The site on V-type ATP synthase subunit E from Oscillospiraceae posed a problem of mixed chemistry. Its helices presented leucines, methionines and phenylalanines among acidic, basic and polar side chains, so a binder had to cover greasy surface without leaving polar groups stranded from water. All structures and binding effects here were computed, not measured.

Target sequence: MSGIDKIIQEIETNAAQSCDSVLAQARQKADAIIADAQKEANQIVADGKERTAAHVADIKKRGDSAAELEEKRVMLYTKQQIINTMLGEGLLTAKNLPKDEYFNLILDMVGKYSLEDEGVIFFGENDIHRLPVDFLGKLNQAAKGGIVLSSKPALIDAGFILKYGGIEQNCSFDAIFAGEAENLSDKAGRLLF

Starting minibinder: MRRRRRRLARPIRRQIRRLARRNPRSPGARSLVRFLARRRDDDDGTLRFLVVVLLIIEALVPP

This 63-residue design, the initial lead, could not be placed confidently on the target. Mutations always refer to the binder, and residues numbered above 63 belong to the target.

## Variant 1: R48D+V52H

Both mutations fell in helix 3, which had no reliable contacts yet. Per the model, the pair probably enhanced recognition of the target greatly, and this became the current lead. H52 lay against target M86, E89, G90 and T93, hydrogen bonding to E89 and T93, while D48 sat near the like-charged E89. Histidine's ability to both pack and bond plausibly helped, although neither mutation was tested alone.

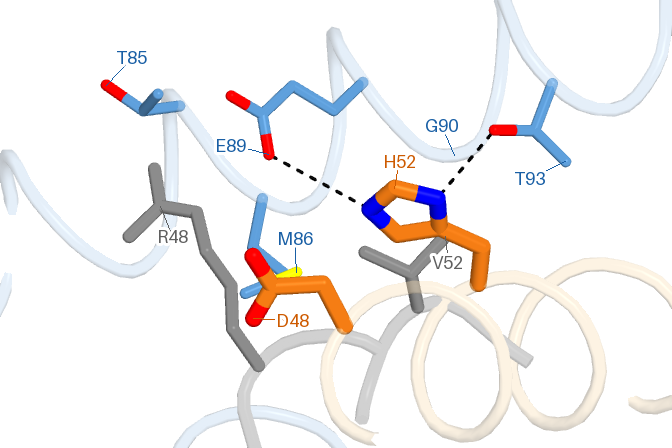
R48D+V52H near target M86, E89 and T93, with old side chains gray, new ones orange and target residues blue. Here and below, any dashes link polar atoms that lie close in one sampled model; only those that persist from model to model count as bonds in the text.

## Variant 2: P27H+V51W

P27 in helix 2 had rested on target N104 and L107, and V51 in helix 3 on M86 and L191. The variant was expected to bind far less tightly than the current lead. W51 additionally reached L192; H27 lost L107 but gained a backbone hydrogen bond with D108. Neighboring G28 and A29 lost backbone bonds to the target, suggesting a disturbed start to helix 2.

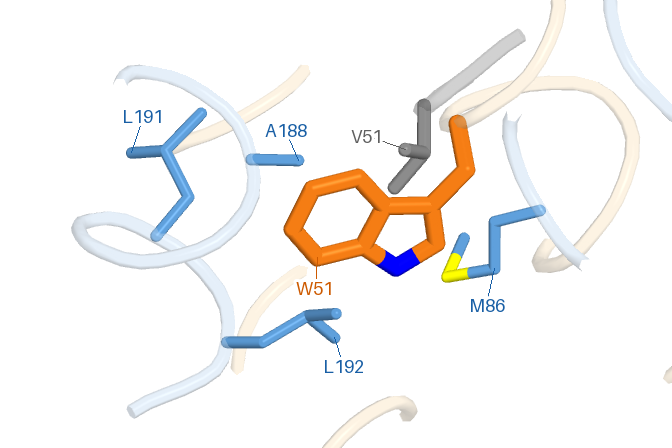
V51W beside target M86, L191 and L192.

## Variant 3: I56L+L60Y

In helix 3, I56 had contacted target T93, A94 and L105, while L60 nestled among M109, F173, I176 and F177. The predicted effect on affinity was strongly detrimental. No dependable pose remained, perhaps because this largely nonpolar patch could not accommodate altered branching or a bulky phenol.

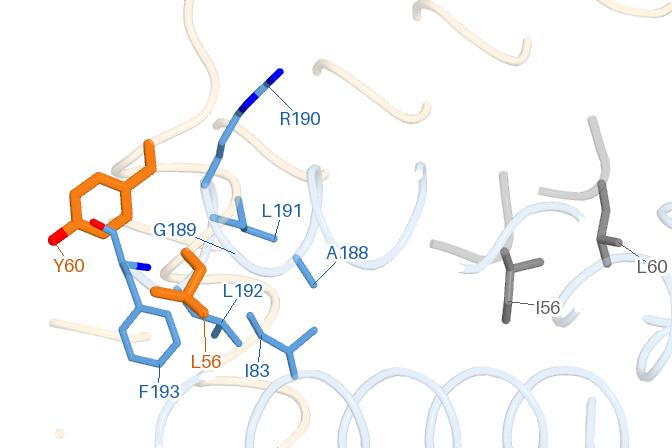
I56L+L60Y overlaid on the earlier pose, with target I83, L191 and F193.

## Variant 4: D48Y+A59D

D48 had neighbored target E89; A59, late in helix 3, had touched F177 and L184 and made a backbone hydrogen bond with K112. The prediction was a much worse binder, with no convincing placement. Pressing a carboxylate against hydrophobic side chains was a likely cost, though the tyrosine may have contributed.

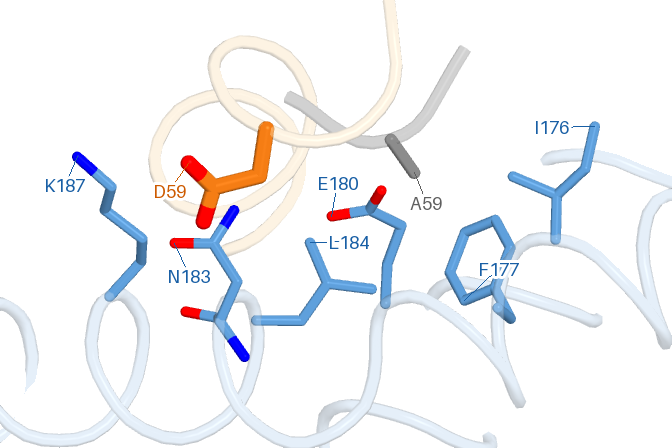
A59D superimposed on the earlier pose, with target F177, E180 and L184.

## Variant 5: A29N+L60V

A29 in helix 2 had bonded through its backbone to target D108, and L60 had occupied the patch around F173. In the model, these mutations probably impaired recognition severely. The pose became uncertain. Valine may have been too short for the patch, or asparagine may have unsettled helix 2.

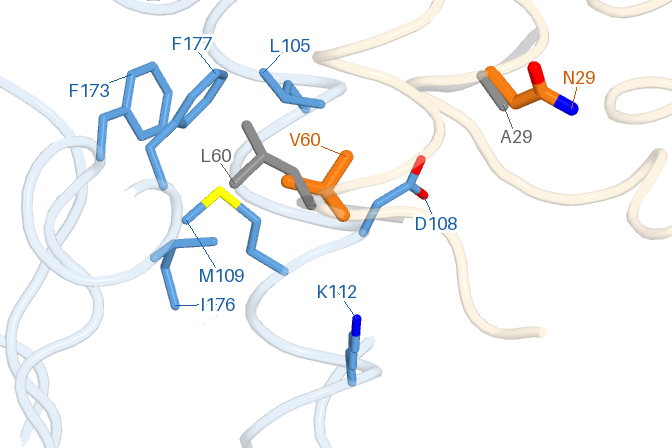
A29N+L60V with target D108, M109, F173 and F177.

## Variant 6: D48E+I56V

These conservative mutations lengthened the acid near target E89 and trimmed the side chain lying on T93, A94 and L105. The variant was predicted to bind much less tightly than the current lead, and it could not be docked reliably. Lost packing or greater charge repulsion could have been responsible.

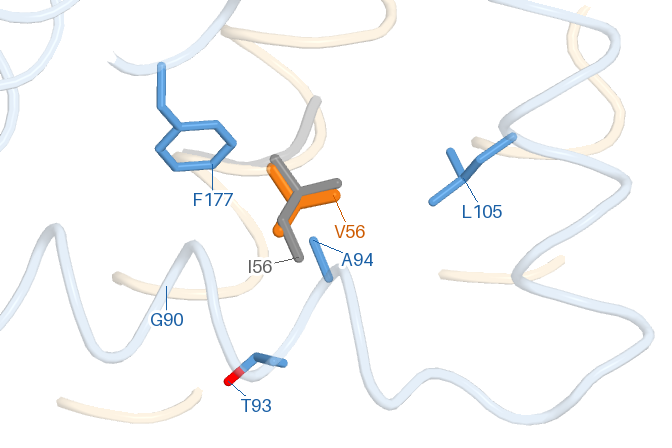
I56V with target T93, A94 and L105.

## Variant 7: D48R+V61I+P63S

D48 had sat near target E89; in the binder's tail, V61 had leaned on D108 and P63 had grazed K112. The computed effect on affinity was very detrimental. R48 met M86, I61 shifted to L105, and S63 had no lasting contact. Binder S26 gained a hydrogen bond to D108, while L32 left E101. These modest changes did not explain so large a loss.

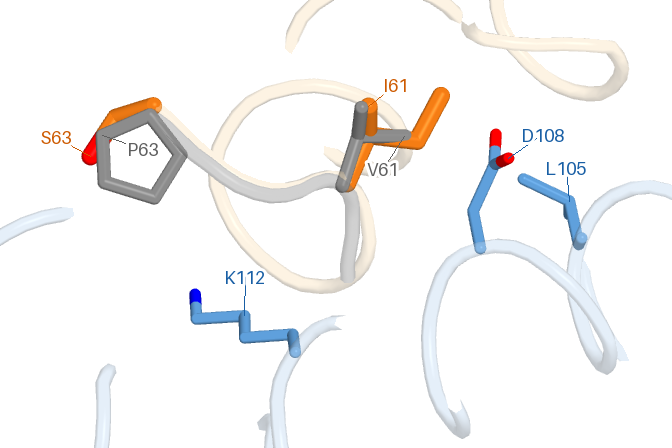
V61I+P63S near target L105, D108 and K112.

## Variant 8: P11A+F35M+P63S

P11 in helix 1 had no stable partner, F35 in helix 2 had covered target P98 and E101, and P63 had brushed K112. The prediction was a better binder, and all three mutations joined the current lead. M35 kept the same partners, A11 and S63 made no persistent contacts, and binder S31 and L32 lost some. The contacts did not account for the gain; replacing a proline may have steadied helix 1.

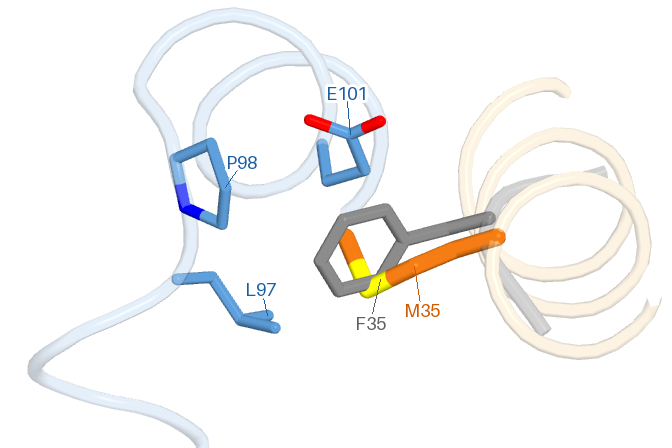
F35M beside target L97, P98 and E101.

## Variant 9: L8Q+G45E+D48R

L8 in helix 1 had skimmed target L191 and L192, loop residue G45 had no regular partner, and D48 still neighbored E89. Per the model, recognition probably remained intact, and the current lead stood. Q8 and E45 held no steady contacts, while R48 touched M86 and formed a salt bridge with E89. Pairing those charges brought no evident net gain, possibly because water screened them.

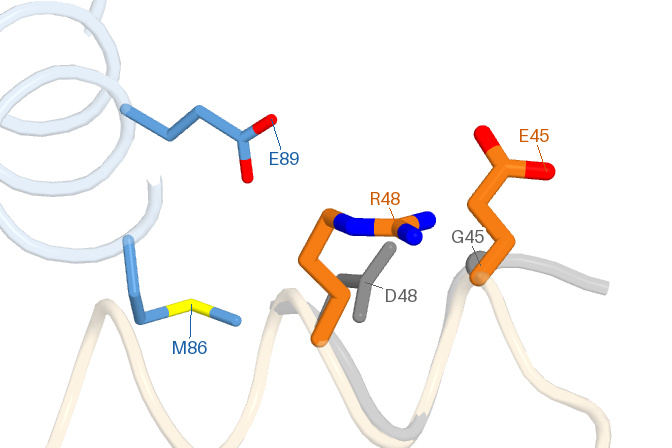
G45E+D48R with target M86 and E89.

## Variant 10: G28Q+A59K+V61W

G28 in helix 2 had made backbone hydrogen bonds to target N104 and D108, A59 had fitted against F177 and L184, and V61 had touched D108. Binding was expected to be far weaker than for the current lead. No trustworthy pose emerged. Each replacement added bulk, so crowding was a reasonable suspicion.

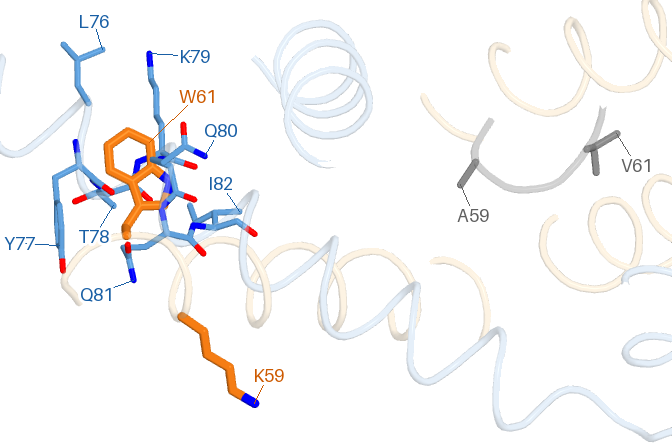
A59K+V61W laid over the earlier pose, with target L76 through I82.

## Variant 11: L8F+H52L

L8 had lightly touched target L191 and L192, while H52 had hydrogen bonded to E89 and T93. The modelled effect on affinity was sharply detrimental. F8 found no consistent partner, and L52 contacted M86 and E89 without those bonds. A purely greasy side chain probably suited this polar spot poorly.

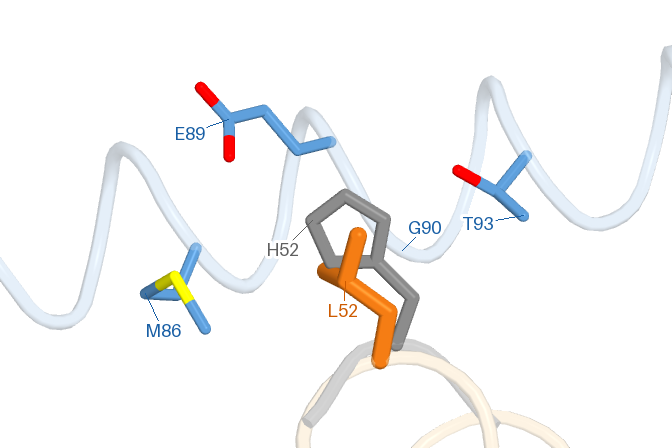
H52L with target M86, E89 and T93.

## Variant 12: H52A+V61I

H52 had spanned target E89, G90 and T93, and V61 had rested on D108. The prediction was a worse binder. A52 retained only packing against T93, and I61 moved to L105. Losing histidine's hydrogen bonds was again a likely cause, although binder G28 also lost its bond to N104.

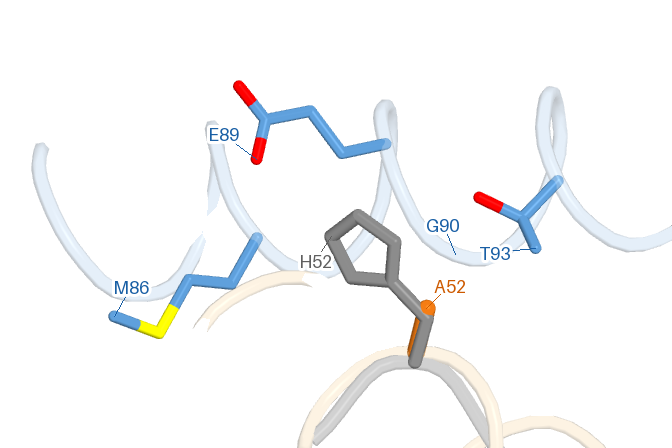
H52A with target E89, G90 and T93.

## Variant 13: L8Q+V51L+L54Y

L8 had grazed target L191 and L192; in helix 3, V51 had met M86 and L54 had met L191. According to the model, recognition was probably preserved, and the current lead was kept. Q8 still grazed the same residues, L51 added L191 and L192, and Y54 added K187. Binder I12 lost L191, so contact may simply have been redistributed.

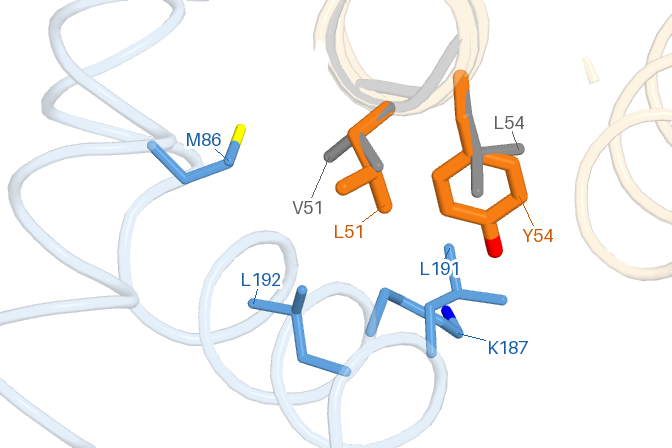
V51L+L54Y near target M86, K187, L191 and L192.

## Variant 14: G28P+L55Q

G28 had bonded backbone to backbone with target N104, and L55 in helix 3 had lain against L87 and L184. The variant was predicted to bind far more weakly than the current lead and had no well-defined pose. Proline lacks a backbone NH to donate, and glutamine matches leucines poorly; either could have mattered.

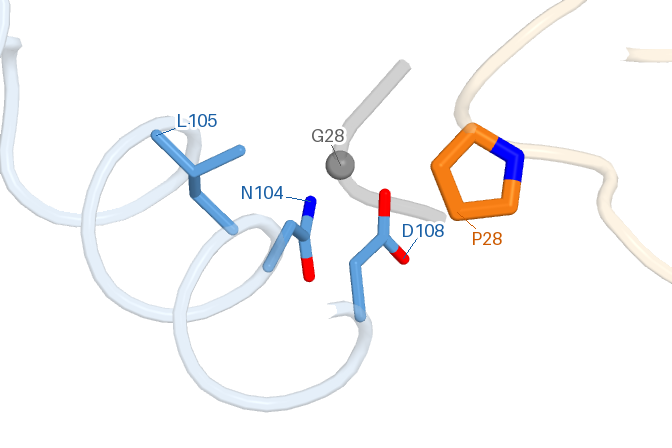
G28P overlaid on the earlier pose, with target N104, L105 and D108.

## Variant 15: V61I+P62A

Both tail residues had contacted target D108, and P62 also K112. Essentially no effect on affinity was expected, so the current lead stayed. I61 touched L105 and D108, and A62 made a backbone hydrogen bond with K112. New interactions, including a salt bridge from binder E58 to K187, may have offset bonds lost by G28 and A29.

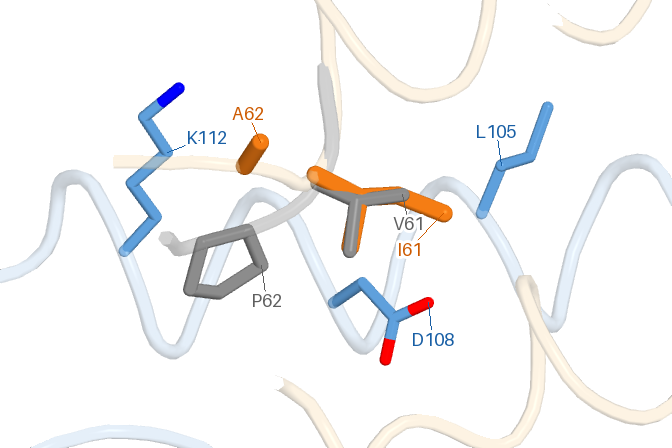
V61I+P62A beside target L105, D108 and K112.

## Variant 16: P27V+G28Y+V61M

P27 and G28 had seated helix 2 against target N104, L107 and D108, with V61 also on D108. Per the model, the trio probably impaired recognition greatly. The binder's position became unresolved. As with glutamine and proline at position 28, a side chain may have obstructed the close approach that glycine allowed.

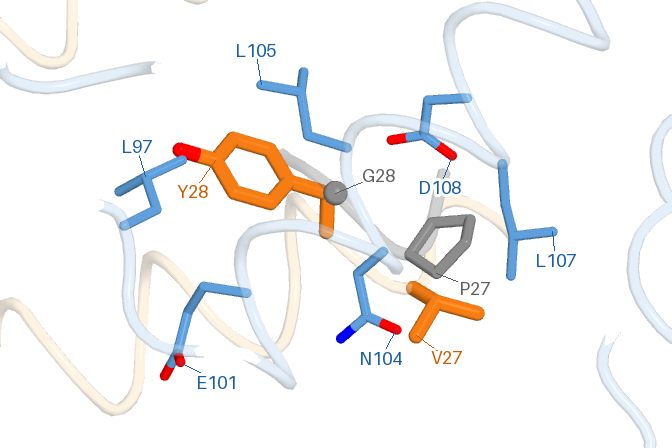
P27V+G28Y with target N104, L107 and D108.

## What the target wants

The best design was variant 8, carrying P11A+F35M+R48D+V52H+P63S. It had a confidently modelled interface and was predicted to bind far better than the start.

Final sequence: MRRRRRRLARAIRRQIRRLARRNPRSPGARSLVRMLARRRDDDDGTLDFLVHVLLIIEALVPS

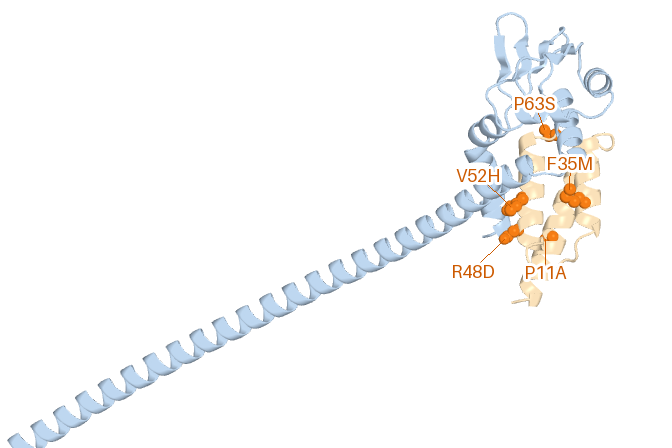
The final complex, with the target pale blue, the binder pale orange and mutated side chains as orange spheres.

The predictions favored an interface carried by binder helix 3, with histidine at 52 hydrogen bonding to target E89 and T93. Beyond it they favored closely fitted aliphatic side chains: L55 on target L87 and L184, I56 on A94 and L105, little A59 against F177, and L60 among M109, F173 and I176. Helix 2 supplied a second foothold, where compact P27, G28 and A29 brought the backbone up to target N104 and D108.

Variants that resized these residues, made them polar, or removed the histidine were all disfavored, although every mutation came with others, so individual roles remained inferences. Binder positions 8, 45, 51 and 54 and the tail tolerated some substitutions, and position 48 could hold either charge, depending on context. An extra contact or salt bridge at these margins was no assurance of tighter predicted binding.